Researcher: The target is a GGDEF domain-containing protein from Bilophila wadsworthia, possibly just one domain of it: MTDLQRDTLTRRLRLAHRDLKRRAEHDGLTGLLTRNALVRRLKPVLAGERAFFLGIMDIDDFRGINDTFGHSAGDVVLRRMGAVLQEQLGDADMASRIGGDEFVFAMPGIVGKESAESLLPRICAASFTHEDVPCPISVSIGFAAFPNDGAAFEVLHKEAGKALYHAKRQGKRQCAFYGELPEPCPRALNGMIV

The starting design is an antibody Fv with a heavy chain (HC) and a light chain (LC), each numbered sequentially: VH: QVHLVQSGAEVKKPGASVKVSCKASGYNFLDYYMHWVRQAPGQRLEWMGWIGAEDGNTRYSQKFQDRVTITRDTSASTAYMELSSLRSEDTAVYYCALSDLNPPYQPLGIWGQGTMVTVSS VL: DIVMTQSPDSLAVSLGERATINCKSSQNLYSLQYEGNNVAWYQQKPGQPPKLLFYWADNQASGVPDRFSGSGSGTDFTLTISSLQAEDVAVYYCHQGSNGRYTFGGGTKVEIK

How does it sit on the target?

Modeller: It has no well-defined placement, so its contacts cannot be read reliably. All structures and binding outcomes here are computed, not measured. Each round edits the baseline, the best design so far, and is compared with it.

Researcher: What happens with LC p.Glu35Gln, in CDR-L1?

Modeller: Glu35 has no contacts we can assign. The edit is expected to reduce affinity, so it is dropped. Glutamine removes the negative charge at nearly the same size, but with placement still uncertain, no particular interaction can be blamed.

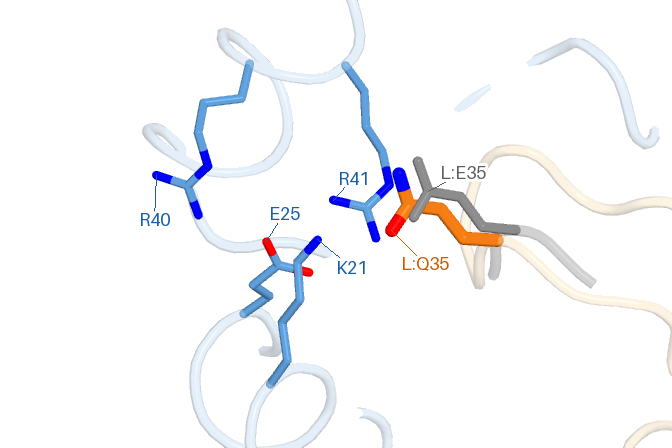
LC p.Glu35Gln with target Lys21, Glu25, Arg40 and Arg41, showing the old side chain in gray, the new one in orange and target residues in blue. The close-ups each come from a single predicted structure, whose polar contacts are dashed; the text counts only contacts that most of the models share.

Researcher: And HC p.Tyr105Glu, in CDR-H3?

Modeller: The tyrosine's partners are likewise unknown. This variant is expected to be a weaker binder and is set aside. An aromatic ring gives way to a flexible acid, though the unresolved pose cannot show why that matters.

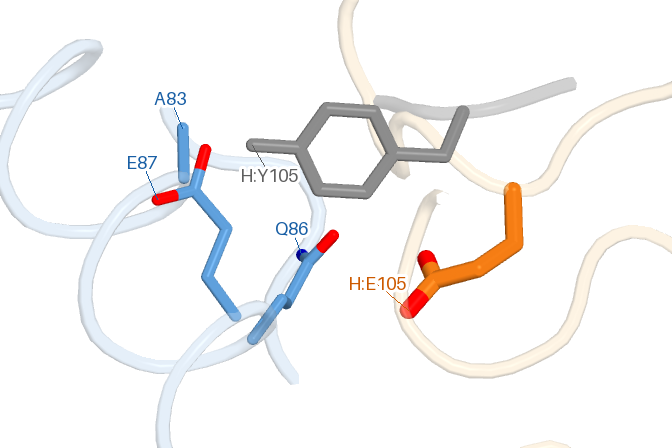
HC p.Tyr105Glu with target Ala83, Gln86 and Glu87.

Researcher: What about HC p.Leu101Asn, in the same loop?

Modeller: Leu101 has no dependable contacts to read. The edit is predicted to be deleterious, and leucine stays. The complex remains ill-defined, so a need for hydrophobic character here is only a guess.

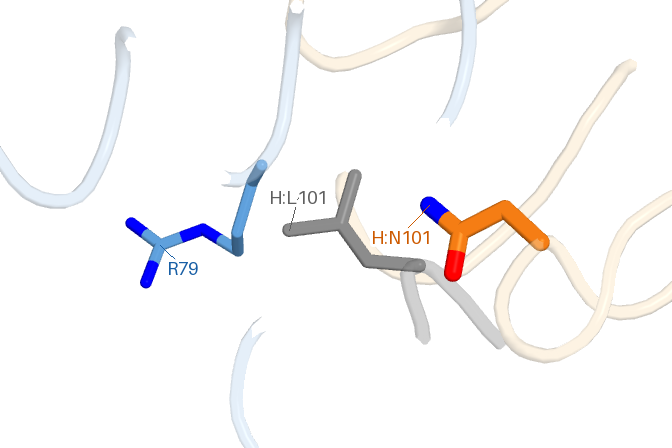
HC p.Leu101Asn with target Arg79.

Researcher: How does HC p.Pro103Phe fare?

Modeller: We cannot tell what this CDR-H3 proline touches. Phenylalanine is expected to reduce affinity and is not kept. The pose is still unclear, but proline restricts the backbone, so replacing it might loosen the loop.

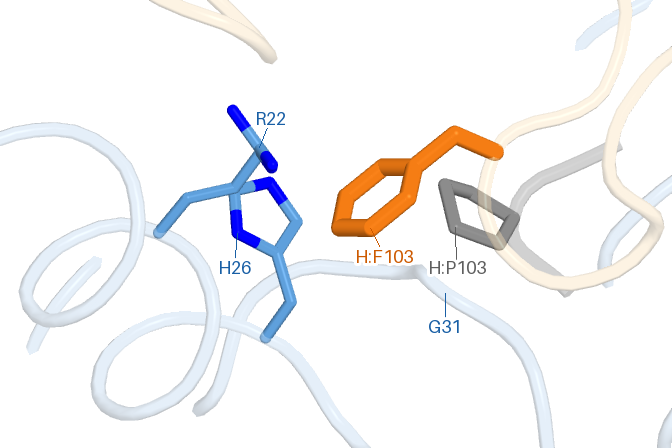
HC p.Pro103Phe with target Arg22, His26 and Gly31.

Researcher: And its neighbour, with HC p.Pro104Gln?

Modeller: Pro104 also lacks identifiable partners. A weaker binder is expected, leaving the baseline unchanged. No trustworthy placement emerges, and lost backbone restraint is again a possible cause.

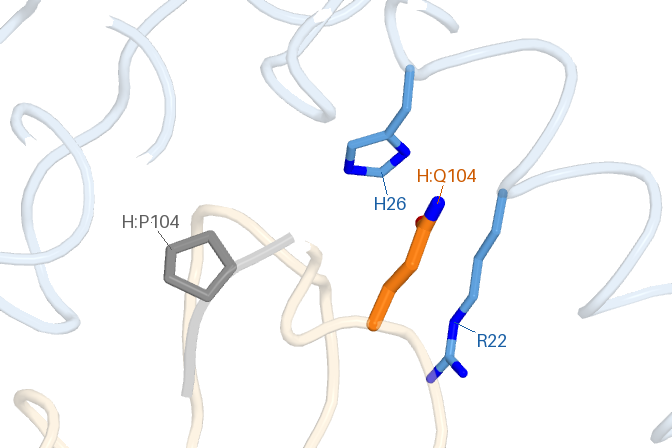
HC p.Pro104Gln with target Arg22 and His26, the old binder laid onto the new pose.

Researcher: What does HC p.Arg59Leu do in CDR-H2?

Modeller: Arg59 has no contacts we can trust. The edit is expected to enhance affinity and enters the baseline. The complex is now defined well enough to read, yet Leu59 makes no consistent contact with the target. The benefit may be indirect, perhaps from removing a long, positive side chain from a binder approaching an arginine-rich surface.

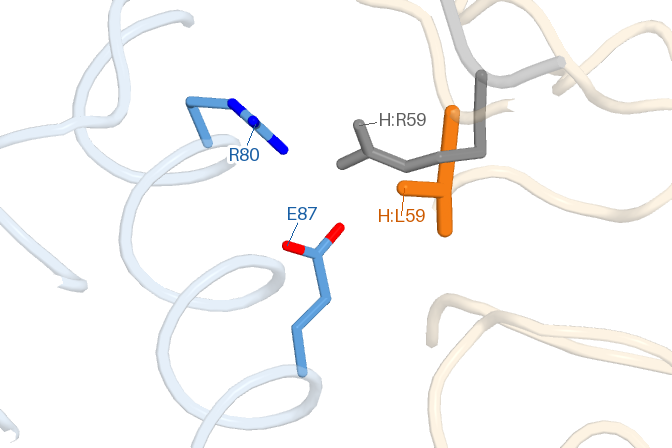
HC p.Arg59Leu with target Arg80 and Glu87.

Researcher: With Leu59 in place, what about HC p.Glu54Val?

Modeller: Glu54, in CDR-H2, lies against Val76 and forms a salt bridge with Arg79, both on a target helix. Valine is predicted to be deleterious, so glutamate stays. Val54 hydrogen-bonds through its backbone to target Thr129, but the earlier contacts are gone. That bond probably cannot replace a side chain offering both reach and a complementary charge.

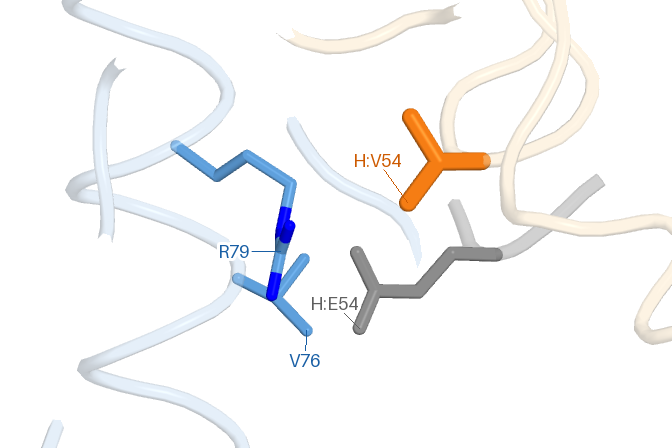
HC p.Glu54Val with target Val76 and Arg79.

Researcher: What comes of HC p.Asn102Gln?

Modeller: Asn102, in CDR-H3, hydrogen-bonds to the backbone of a target loop at Gly28, Leu29 and Gly31. The variant is expected to be a weaker binder and is discarded. Gln102 keeps the bonds to Leu29 and Gly31 and rests against target Thr30 and Arg79, but loses Gly28. Elsewhere, HC Asn57 gains a hydrogen bond to target Ser127, and HC Tyr105 meets target Ala83. Despite those additions, the shorter amide seems to fit the loop better.

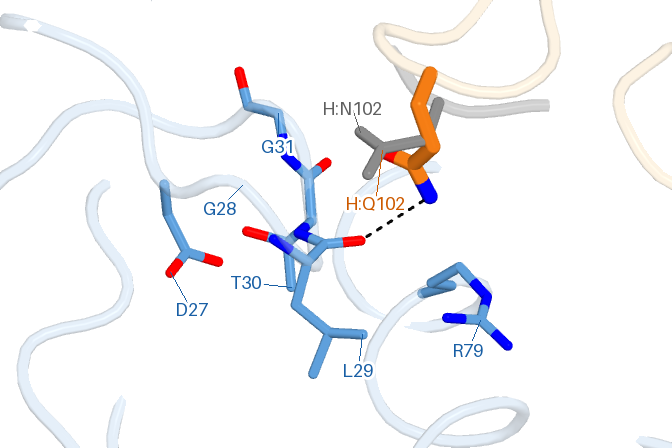
HC p.Asn102Gln with target Asp27, Gly28, Leu29, Thr30, Gly31 and Arg79.

Researcher: How about LC p.Gln33Ser?

Modeller: This CDR-L1 glutamine sits against target Leu33 and hydrogen-bonds to the backbone of target Ala95, in a strand. Serine is expected to reduce affinity sharply and is rejected. The binder no longer settles into a clear position. Serine is polar too, but probably too short to provide the same packing and bond.

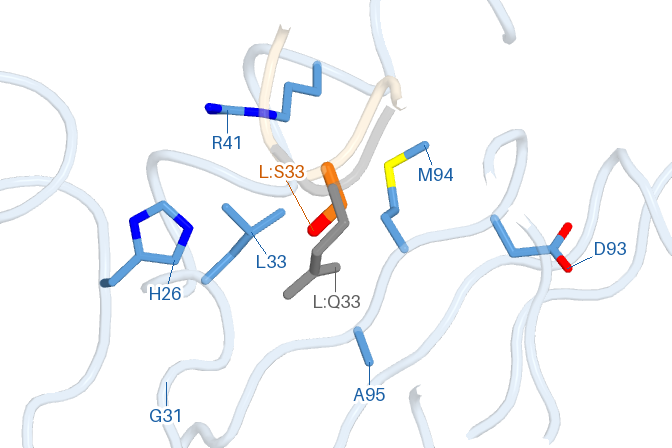
LC p.Gln33Ser with target His26, Gly31, Leu33, Arg41, Asp93, Met94 and Ala95.

Researcher: What does HC p.Leu101Met give?

Modeller: In the baseline, Leu101 only grazes target Arg79. The edit is predicted to be strongly deleterious, so leucine remains. The placement becomes unreliable, which so light a contact does not explain. Since both polar asparagine and hydrophobic methionine fare worse, leucine's particular shape may support CDR-H3.

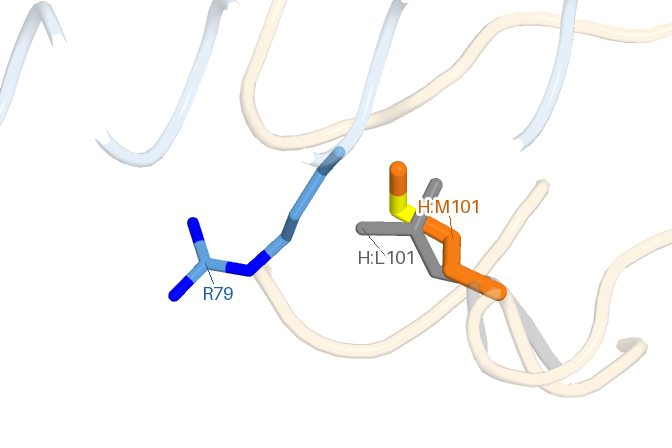
HC p.Leu101Met with target Arg79.

Researcher: And HC p.Pro104Tyr?

Modeller: Pro104 now nestles against Ala83 and Gln86 on the target helix. With tyrosine, a much weaker binder is expected, and the baseline holds. The pose loses definition. Like glutamine earlier, tyrosine is larger than proline and frees the backbone, suggesting that this site needs a compact, rigid residue.

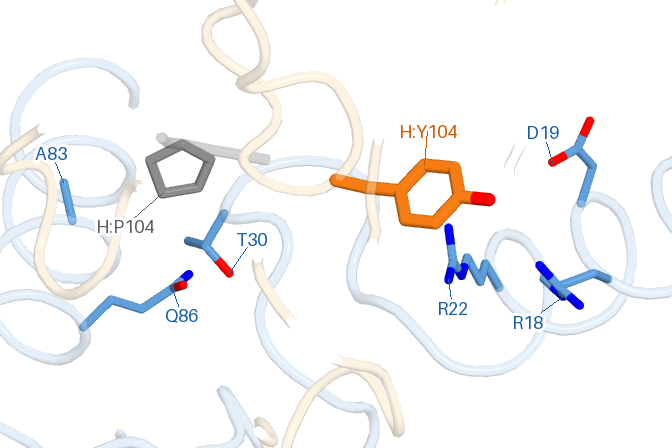
HC p.Pro104Tyr with target Arg18, Asp19, Arg22, Thr30, Ala83 and Gln86, the variant laid onto the earlier design's pose.

Researcher: What is the prediction for HC p.Gly56Gln?

Modeller: Gly56, in CDR-H2, has no persistent partner on the target. The edit is expected to reduce affinity greatly and is not carried forward. The binder's position becomes uncertain, with no lost glycine contact to account for it. Glycine may allow a backbone turn that glutamine would strain, or there may be no room for a side chain.

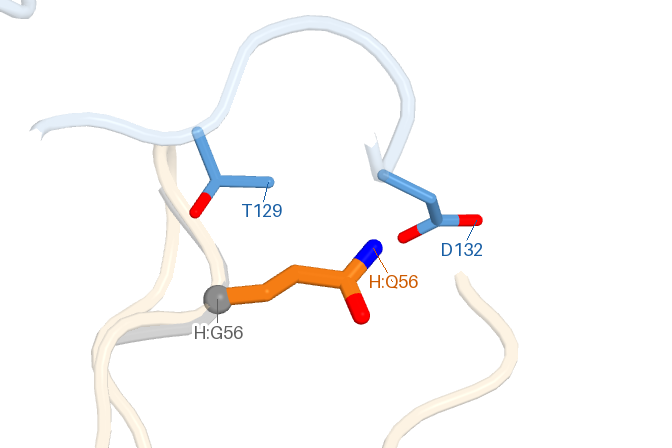
HC p.Gly56Gln with target Thr129 and Asp132.

Researcher: How does LC p.Asn59Gly turn out?

Modeller: Asn59, in CDR-L2, leans on Leu15 in the target's N-terminal helix. Glycine is predicted to be beneficial and joins the baseline. It merely brushes target Leu15 and Arg18, but other LC residues gain contacts: Trp56 lies against target Arg22, Gln60 hydrogen-bonds to target Arg11, and Asp66 meets target Thr8. Removing the side chain may let the light chain settle better along this helix.

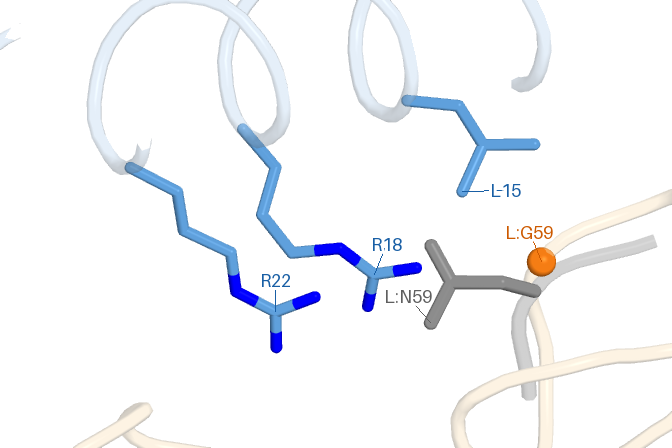
LC p.Asn59Gly with target Leu15, Arg18 and Arg22.

Researcher: What about LC p.Asn99Gln on that baseline?

Modeller: Asn99, in CDR-L3, makes only glancing contact with target Gln86 and Glu87. This variant is expected to be a much stronger binder and becomes the baseline. Gln99 hydrogen-bonds to the backbone of target Glu87 and Leu89 and fits against both and Gly90. The extra methylene probably brings the amide within reach of the spot where the helix gives way to a loop.

Elsewhere, HC Trp50 gains packing against target Glu87, HC Asp55 a salt bridge with target Arg80, and HC Asn57 a hydrogen bond to the backbone of target Ser127. LC Asp66 loses a salt bridge with target Arg11.

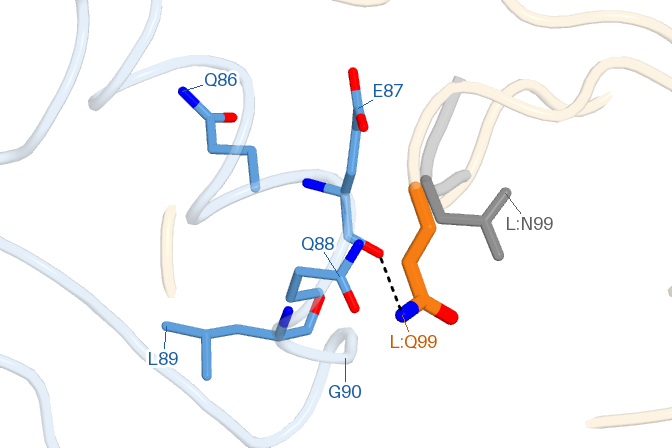
LC p.Asn99Gln with target Gln86, Glu87, Gln88, Leu89 and Gly90.

Researcher: What does HC p.Tyr105Glu do in this setting?

Modeller: Tyr105 now lies along target Ala83, Gln86 and Glu87, hydrogen-bonding to Glu87 and to the Ala83 backbone. The edit is predicted to be strongly deleterious, so tyrosine stays. No clear pose survives. Glutamate lacks the ring's broad surface and would put a negative charge near target Glu87, which could also explain its earlier result.

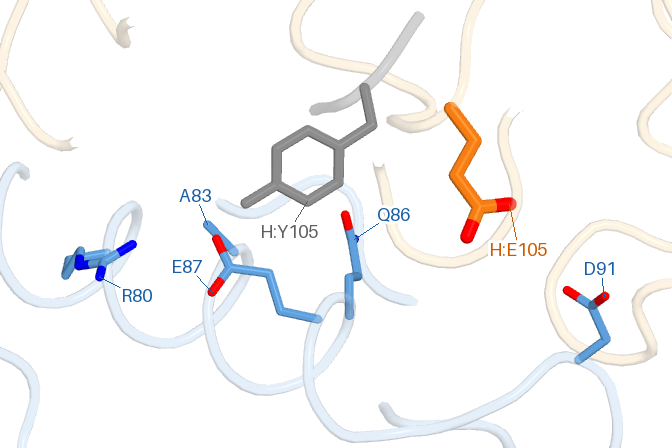
HC p.Tyr105Glu with target Arg80, Ala83, Gln86, Glu87 and Asp91.

Researcher: Which design is best overall?

Modeller: The one carrying HC p.Arg59Leu + LC p.Asn59Gly + LC p.Asn99Gln. It is expected to be a much stronger binder than the start, with moderate confidence in its modelled interface. Its sequence is: VH: QVHLVQSGAEVKKPGASVKVSCKASGYNFLDYYMHWVRQAPGQRLEWMGWIGAEDGNTLYSQKFQDRVTITRDTSASTAYMELSSLRSEDTAVYYCALSDLNPPYQPLGIWGQGTMVTVSS VL: DIVMTQSPDSLAVSLGERATINCKSSQNLYSLQYEGNNVAWYQQKPGQPPKLLFYWADGQASGVPDRFSGSGSGTDFTLTISSLQAEDVAVYYCHQGSQGRYTFGGGTKVEIK

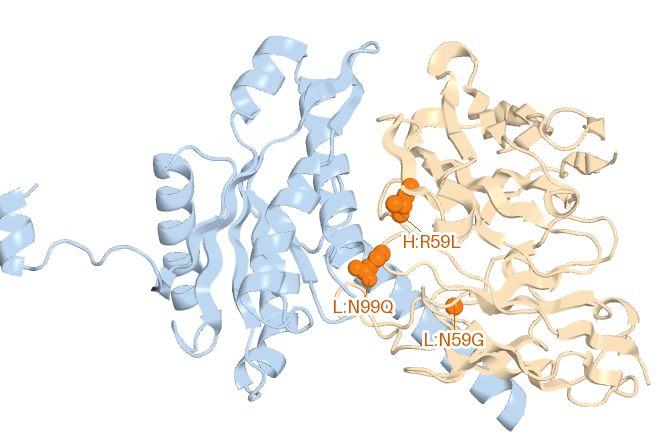
The whole final complex, with the target in pale blue, the binder in pale orange and side chains that differ from the start as orange spheres.

Researcher: So what does this target want from a binder?

Modeller: Along the target helix from Val76 to Glu87, the predictions favor acids at HC Glu54 and Asp55 facing target Arg79 and Arg80, then compact HC Pro104 and aromatic HC Tyr105 over target Ala83 to Glu87. They also favor amides of the right length for exposed target backbone: asparagine at HC 102 for the Gly28 to Gly31 loop, glutamine at LC 33 for Ala95, and glutamine at LC 99 for Glu87 and Leu89.

On the target's basic N-terminal side, the model pairs LC Glu35 with Lys21 and Arg41, LC Asp58 with Arg18, and LC Asp66 with Arg12, though of these acids only Glu35 is probed by an edit. Positions with little direct contact matter too, with glycine preferred at HC 56 and LC 59, and leucine at HC 59 and HC 101.

The predictions argue against removing the charge at HC 54 or LC 35, placing an acid at HC 105, replacing the prolines at HC 103 and 104, or assuming that a chemically similar side chain will fit equally well.